The site on this target, the ligand binding domain of an MmyB-like transcription regulator from Actinomycetes, poses a problem of mixed chemistry. Helices, strands and loops bring greasy side chains together with threonines, histidines and polar backbone. A partner has to cover nonpolar surface while replacing the hydrogen bonds that polar groups would otherwise make with water.

Target sequence: MRLAEALELPLRERNELLLAAGYAPAYPESSLDDPVLAPARTAIDHILRGHLPYPALVVDRCGDLIAANSAFDLITEGAAAELVGPGTNVYRLALHPDGLAPRIRNLAEWARHILVRLDPLEELRAELGSYVTELEPTAGLLGFAVPLRLRSSYGELCLMTTVTTFATAVDVTLAELKLEAFLPADPATAEALSAAAGTVARPQECGQS

We start from a 77-residue minibinder rich in aspartate and arginine.

Starting sequence: MRRFDDDDDGDNGLELEIRGPFPDERHARRYLRLVLRIFDDDDFDDDDDDYRLDVDISRSRVDDRDIYRLRIRIYIN

Here is the predicted structure of the unmutated complex.
């Protein structure tokens, strides 16, 4: 265990090393409903609500949706019902022809960005790679500042994404959670997100921005 | 803003690490202000709980572009 900690291996890999050496796992893997994770669920709920009007979500290791705030509805508009709802995988949703892919203006760049992040998940990466016919590098495809350019009913969105993790988790489930937030990259996107989130009478913008 | 209380490190608290890259410092600072409001808000305030933030904004150059990263550690005691 001390070598695995010194190498900063993920908790799952540490448990795998222990099992391969004939020992029991050292790090628990609790259900998300377990009371031991209640403080984390509370923090997640607060963070998700606090990002409004900007979309935010939490996924597990495989990209399966754990939670999202209501602004995510704008991201998923028009997607096939079987891709949204219980069991949603957000990476499949993004790249599937019946999901977000037709609305992503920089699909080739965005798909490469996603597939690089799925490197350890070979089956999922192979499935999702089969949806995309072109992958294009750009100056932004070094894993940094790759925006999502997404058409929506409120106009084109240009979104920067961020990833937040639980850095000191000692539970495998918690350590593998990722909170992904979508931030407006320009003022027009910020206005669109605010308009979509508002249930108040719509602003009189009459379609020009 | 900020309840930086530097020595306790929040050994048993949650620690969150946010990674941009952000296209420029202005975007990183806007996101920092959003996060600070979330944790300074009474909605997050449980009367019995305390929290502390440790914030770092860094700039690096990758492939002739400036990349801004925001790291926020949140310690909930």
């Amino acid at each position: 265990m001390r070598l695995a900690e010194a190498l900063e291996l993920p908790l799952r890999e540490r448990n795998e090393l222990l099992l391969a050496a004939g020992y029991a796992p050292a790090y628990p893997e609790s259900s998300l409903d377990d009371p031991v994770l209640a403080p984390a669920r509370t923090a997640i709920d607060h963070i998700l609500r606090g990002h409004l009007p900007y979309p935010a979500l939490v996924v597990d290791r495989c990209g399966d949706l754990i939670a999202a705030n209501s602004a995510f509805d704008l991201i998923t508009e028009g997607a096939a019902a079987e891709l949204v709802g219980p069991g949603t995988n957000v990476y499949r949703l993004a790249l599937h022809p019946d999901g977000l892919a037709p609305r992503i203006r920089n699909l080739a760049e965005w798909a490469r960005h996603i597939l690089v992040r799925l490197d350890p998940l070979e089956e999922l990466r192979a499935e999702l790679g089969s949806y995309v016919t072109e992958l294009e590098p750009t100056a932004g495809l070094l894993g940094f500042a790759v925006p999502l350019r997404l058409r929506s009913s409120y106009g084109e969105l240009c979104l920067m994404t961020t990833v937040t993790t639980f850095a000191t988790a000692v539970d495998v489930t918690l350590a593998e959670l990722k909170l992904e937030a979508f931030l407006p990259a320009d003022p027009a996107t910020a206005e669109a997100l605010s308009a979509a989130a508002g249930t108040v009478a719509r602003p009189q913008e009459c379609g020009q921005s | 803003m900020r309840r930086f209380d530097d020595d306790d490190d929040g050994d048993n608290g949650l620690e969150l690490e946010i990674r941009g890259p952000f296209p420029d410092e202005r975007h990183a600072r806007r996101y920092l202000r959003l996060v600070l409001r979330i944790f300074d808000d009474d909605d997050f305030d449980d009367d019995d709980d305390d929290y502390r933030l440790d914030v770092d904004i860094s700039r690096s150059r990758v492939d002739d572009r400036d990349i801004y990263r925001l790291r926020i550690r949140i310690y909930i005691n």

All structures and binding effects here are model predictions, and experiments might show something different. Each design mutates the running best and is compared with it, and mutated positions always belong to the binder.

The first design is I18→K + Y31→G, in the binder's first strand and first helix. The starting binder has no reliable placement on the target, so neither old residue has known contacts. We'd expect this variant to bind more weakly than the running best. It too lacks a dependable pose, though trading a hydrophobic residue for a charge and putting glycine in a helix could both unsettle the fold.

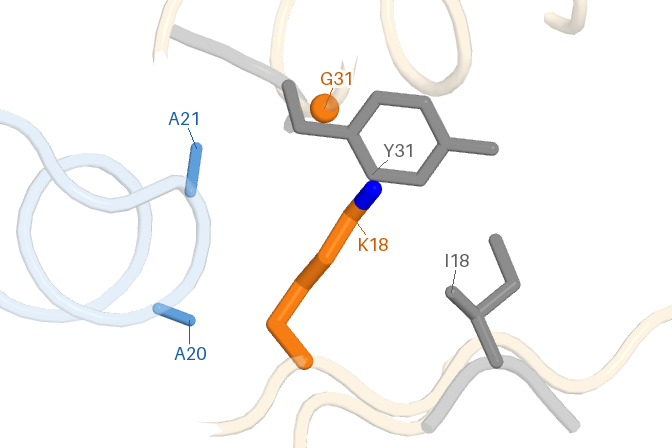
I18→K + Y31→G near target A20 and A21, with old side chains in gray, new ones in orange and target residues in blue. In every panel, a dashed line is a polar contact in that particular model; the text counts only contacts that most of the models share.

Next comes E15→R + I18→M + I67→V, changing two positions in the first strand and one in the third, all without established contacts. Predicted affinity stays at baseline. R15 grazes target F166 and A167, V67 rests against target F144, and M18 finds no lasting partner. These contacts are apparently too little to matter, and we keep the starting sequence.

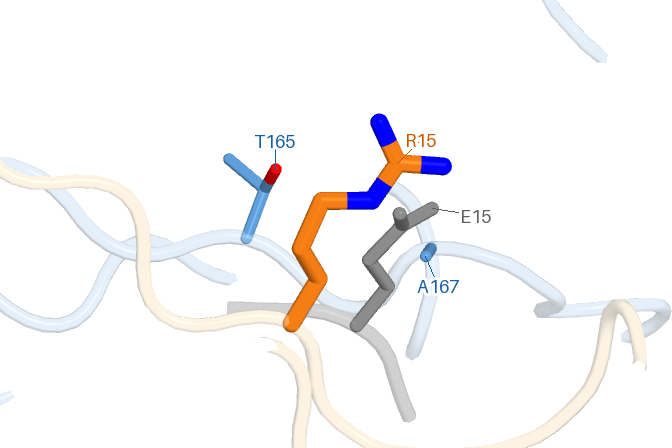
E15→R beside target T165 and A167.

F39→V + F44→S + D63→I removes an aromatic ring from each binder helix and a charge from a loop, again at unplaced positions. The combination is predicted to hinder binding. No clear pose emerges, so contacts cannot explain the loss.

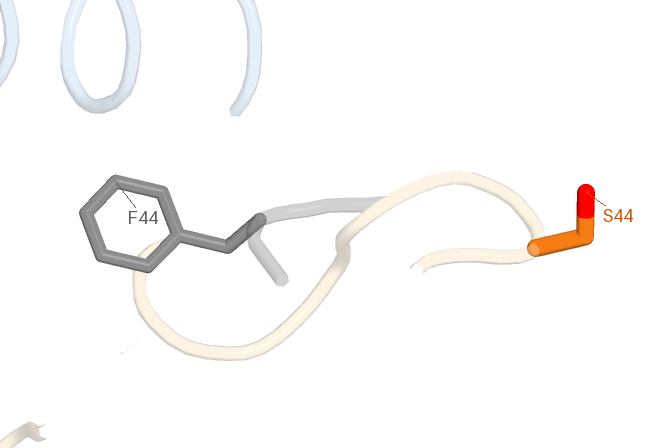
F44→S, with no target residue close enough to be drawn.

L16→S + H27→F + D63→L makes the first strand more polar and the first helix and a loop greasier. None of the old residues has a known partner. Binding is expected to be on par with the running best's. The placement remains uncertain, so this tells us little about what these positions tolerate.

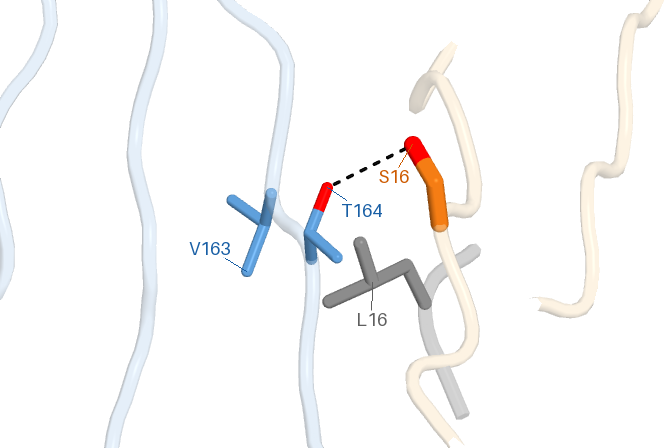
L16→S near target V163 and T164.

I18→E + R65→K puts an acid in the first strand and swaps one base for another in the third, with no contacts to go on. The pair lowers computed affinity, and the pose is still unresolved. Both designs with a charge at position 18 fare worse while the one with methionine holds level, hinting at a nonpolar preference, though each carries other mutations.

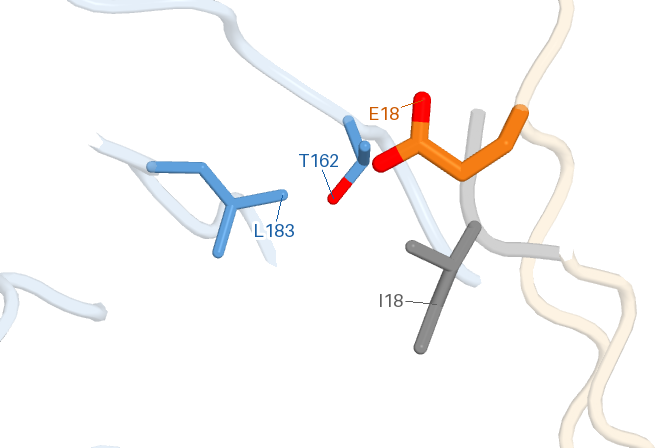
I18→E near target T162 and L183.

E17→D + R19→H + L34→M alters two first-strand residues and one in the first helix, none with a defined contact. The set is binding-neutral in the model. These fairly mild changes leave the binder without a settled position.

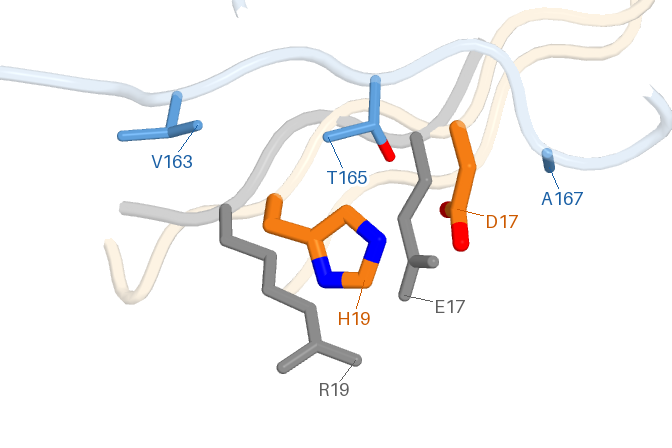
E17→D + R19→H alongside target V163, T165 and A167.

L14→D acts alone, early in the first strand, where the leucine has no assigned partner. We'd expect weaker binding than the running best's. There is no trustworthy pose to explain it, but aspartate is generally a poor strand former and is costly to bury.

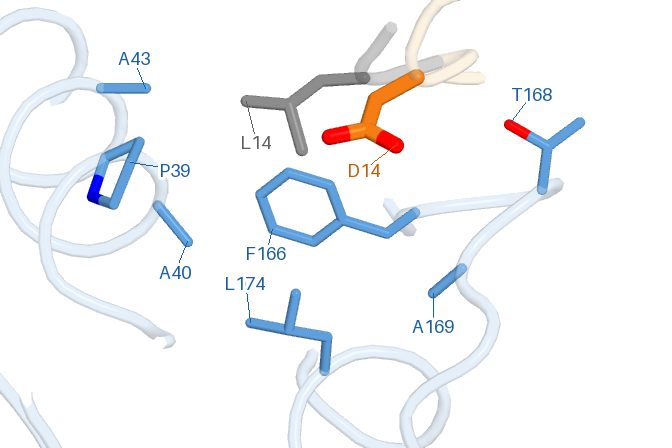
L14→D among target residues including P39, A40, A43 and F166.

H27→Y + Y31→W + R65→D enlarges two rings on the first helix and reverses a charge in the third strand, all still unplaced. Predicted affinity falls below baseline. The model again cannot position the binder, so the cause is unclear, and the starting sequence remains the running best.

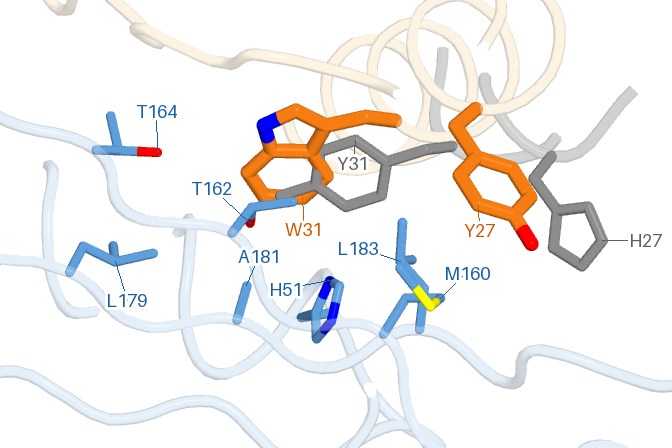
H27→Y + Y31→W near target H51, M160, T162 and L183.

E15→K + P21→S + F22→Q changes three first-strand residues that have no known contacts. This combination is predicted to help binding greatly, and it becomes the running best. The binder now has a defined pose. K15 makes a backbone-to-backbone hydrogen bond with target A167 and lies against A167 and T168. S21 sits on target A145, while Q22 only brushes target M160 and T162.

The backbone bond suggests that the binder's strand pairs with the target's. Proline lacks an amide hydrogen and restricts backbone shape, so its removal may ease that pairing, but we cannot divide the credit among the three mutations.

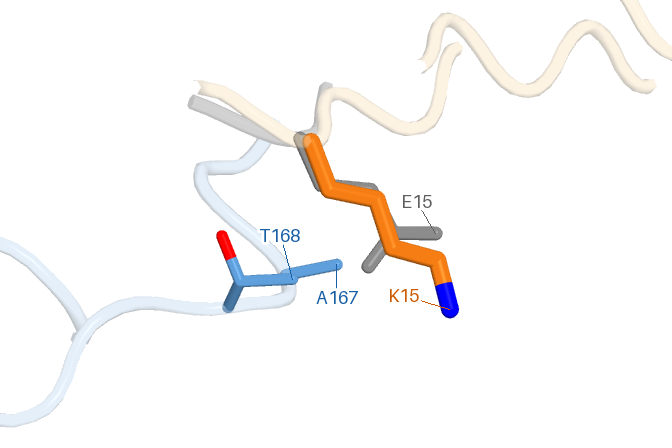
E15→K beside target A167 and T168.

D48→F replaces a binder loop aspartate that makes no consistent contact with the target. We'd expect stronger binding than the running best's, and the mutation is carried forward. F48 lies on target T42 and A43. Binder L14 gains contact with target P39 and A40, and binder D47 with target T42, while binder I38 and D41 give up contacts at the target histidines. The ring probably helps by covering a helical surface of small side chains that had little to offer a carboxylate.

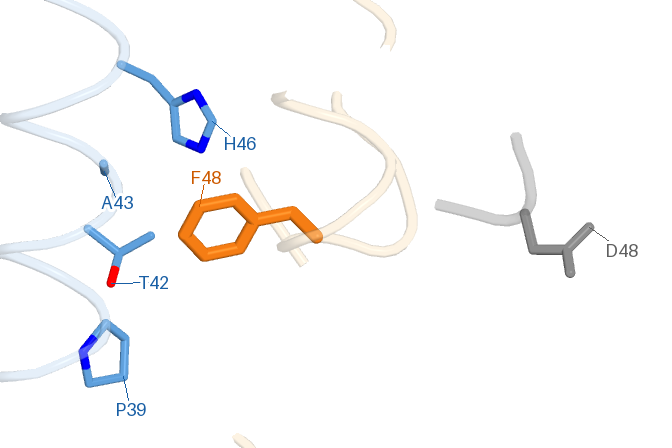
D48→F by target P39, T42, A43 and H46.

In R19→I + F44→L, the strand arginine shares a backbone hydrogen bond with target V163, and the second-helix phenylalanine leans on target H46. Computed affinity drops sharply. I19 keeps the backbone bond and adds contact with target F144, and L44 still meets H46. Elsewhere, binder I38 gains a hydrogen bond to H46 while binder D47 loses one, and binder V62 leaves target L141. These changes hardly explain so large a loss, and either mutation could be responsible.

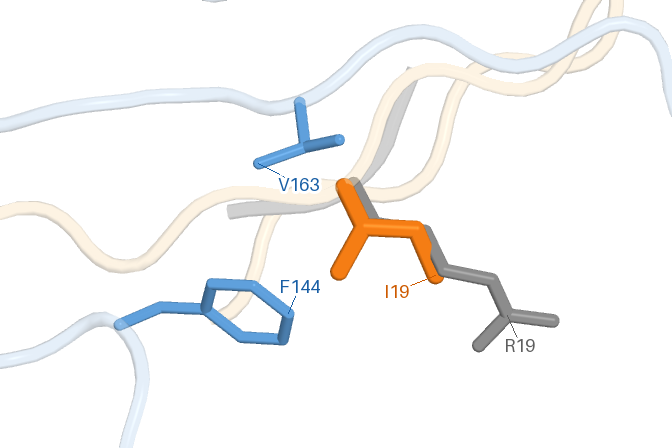
R19→I near target F144 and V163.

H27→D + F48→D puts acids at two contact points. Binder H27 rests on target M160 and A185 and hydrogen-bonds to the A185 backbone, while binder F48 covers target T42 and A43. The pair is predicted to hinder binding. D27 only skims A185, D48 has no stable partner, and binder P23 loses target M160. Undoing the helpful phenylalanine could account for the result by itself, so the cost of D27 is uncertain, although a carboxylate is an unlikely match for methionine and alanine.

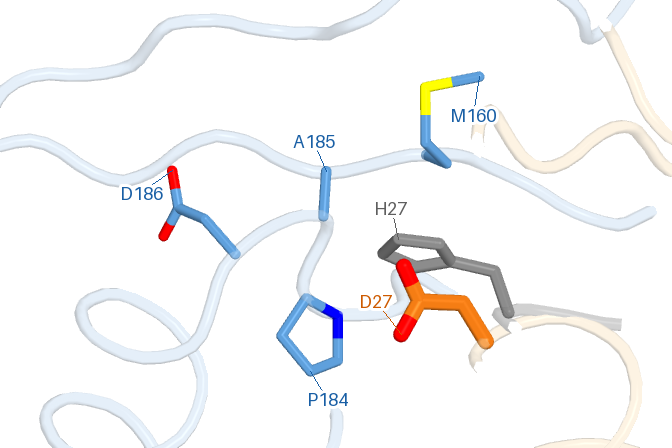
H27→D near target M160, P184, A185 and D186.

P23→F changes the loop just after the first strand, where the proline touches target M160. We'd expect far weaker binding than the running best's. F23 reaches target T162 and L183, and the whole pose shifts. Some new contacts form, but binder K15 loses its backbone bond to target A167, and binder L14 and L16 lose target F166 and T164, respectively. A bulky ring in place of a compact, rigid residue seems to pull the strand out of position, so a local gain costs contacts much farther along.

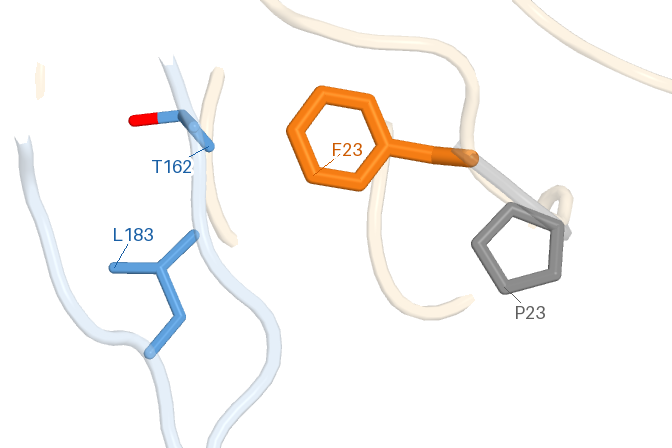
P23→F beside target T162 and L183.

Q22→F + L34→R restores the original ring in the first strand and adds a charge to the first helix. Q22 has only glancing contact with target M160, T161 and T162, while L34 lies against target H51 and Y54. The pair raises predicted affinity and becomes the running best. F22 settles onto target M160, T162 and L183, a largely nonpolar patch that plausibly suits a ring better than an amide. R34 retains the leucine's contacts and adds hydrogen bonds to the backbone of target G50 and L52. Either mutation could supply the gain.

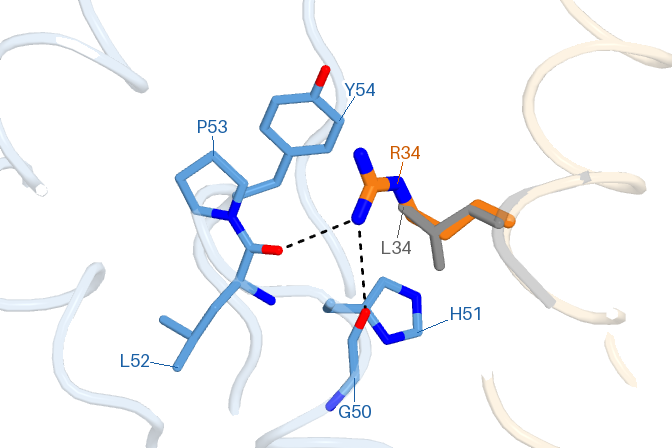
L34→R among target G50, H51, L52, P53 and Y54.

In E17→T + I38→E, the strand glutamate bonds backbone to backbone with target T165, and the helix isoleucine contacts target I47 and G50. The model has this pair hindering binding. T17 preserves the backbone bond, but E38 keeps only G50. Binder F22 also loses target T162, and binder Y31 loses its packing and hydrogen bond with target H51. The likelier culprit is E38, which puts a charge where two isoleucines met and may dislodge the helix.

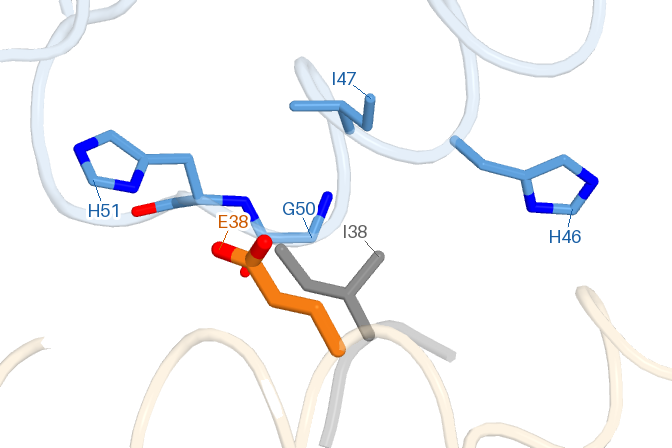
I38→E near target H46, I47, G50 and H51.

K15→Y + R34→L replaces two basic residues. K15 has its backbone bond to target A167 and touches A167 and T168, while R34 contacts target H51 and Y54 and bonds to the G50 and L52 backbone. We'd expect binding on par with the running best's, which we retain. Y15 keeps both interactions with A167 but not the T168 contact. L34 keeps the packing without the hydrogen bonds, and binder V62 loses target L141. Unless the effects cancel, neither positive charge appears essential.

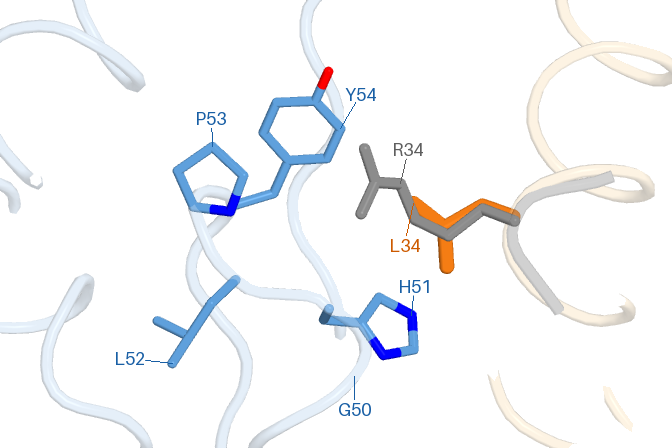
R34→L beside target G50, H51, L52, P53 and Y54.

E17→A + R34→L again removes the arginine and its bonds to target G50 and L52, this time also shortening the residue paired with target T165. Predicted affinity holds at baseline, and the running best is unchanged. A17 maintains the backbone bond, L34 lies on target H51 and Y54, and binder V62 again loses target L141. Position 17 seems to work mainly through its backbone, which adds to the suspicion against E38. Two level results with L34 also point toward F22 as the source of the earlier gain, though neither isolates it.

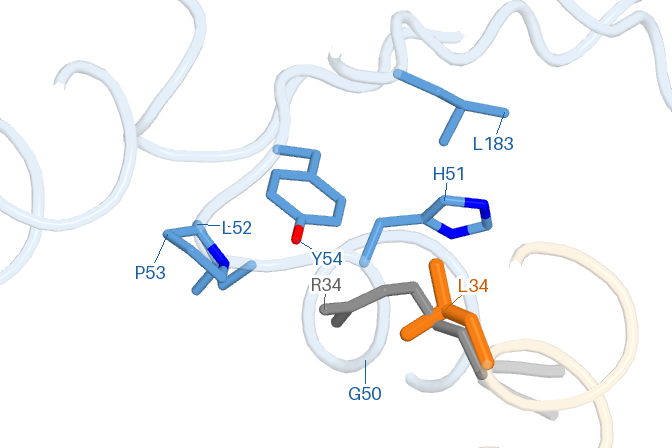
R34→L with target G50, H51, L52, P53, Y54 and L183.

L16→W enlarges a first-strand residue that sits against target T164 and F166. It is predicted to hinder binding severely. W16 keeps both partners and also reaches target A43 and I47, so the added contacts do not explain the loss. One possibility is that the indole is too large for the space between the target's strand and helix and strains the fit.

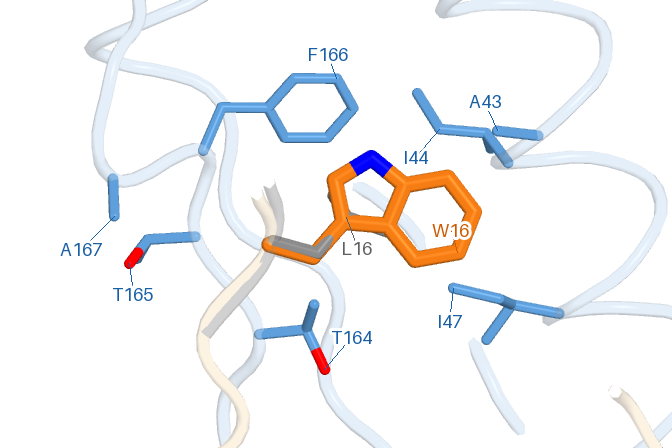
L16→W among target residues including A43, I47, T164 and F166.

The best design overall is the one produced by Q22→F + L34→R. With F22 restored, it differs from the start by E15→K + P21→S + L34→R + D48→F. Its interface is modelled with confidence, and its predicted binding is far stronger than the starting binder's.

Final sequence: MRRFDDDDDGDNGLKLEIRGSFPDERHARRYLRRVLRIFDDDDFDDDFDDYRLDVDISRSRVDDRDIYRLRIRIYIN

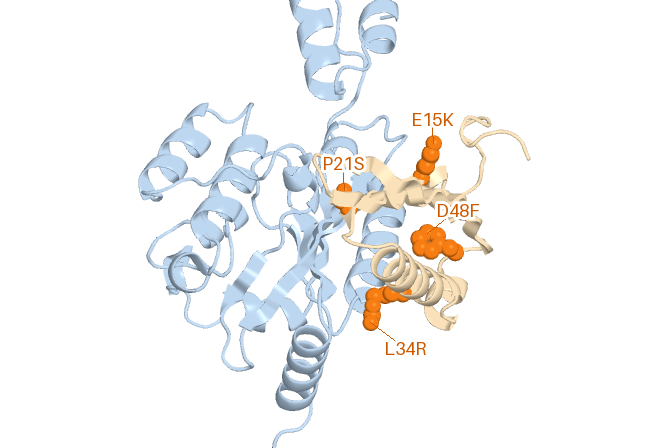
The whole final complex, with the target in pale blue, the binder in pale orange and side chains that differ from the start as orange spheres.

For this target, the predictions favor a binder strand that pairs backbones, with binder positions 15, 17 and 19 bonding to target A167, T165 and V163. Lysine or tyrosine appears acceptable at 15, and glutamate or alanine at 17. The intervening side chains are best kept nonpolar and moderate in size: binder L14 on target P39, A40 and F166, L16 on T164 and F166, and I18 on T164. At the strand's end, the favored binder has serine at 21, phenylalanine at 22 over target M160, T162 and L183, and proline at 23.

Along the binder's first helix, the favored arrangement has H27 bonding to target A185, Y31 bonding to target H51 and T162, arginine or leucine at 34 against target H51 and Y54, and hydrophobic I38 and F39 on target I47. Beyond it, binder F44 and D47 hold target H46, and phenylalanine at 48 covers target P39, T42 and A43.

The predictions argue most clearly against tryptophan at binder position 16, phenylalanine at 23, the pair R19→I + F44→L, and aspartate at 14 or 48. More tentatively, they disfavor charges at 18 and acids at 27 or 38. Extra nonpolar contact appears to pay only where it fits without disturbing the paired strand.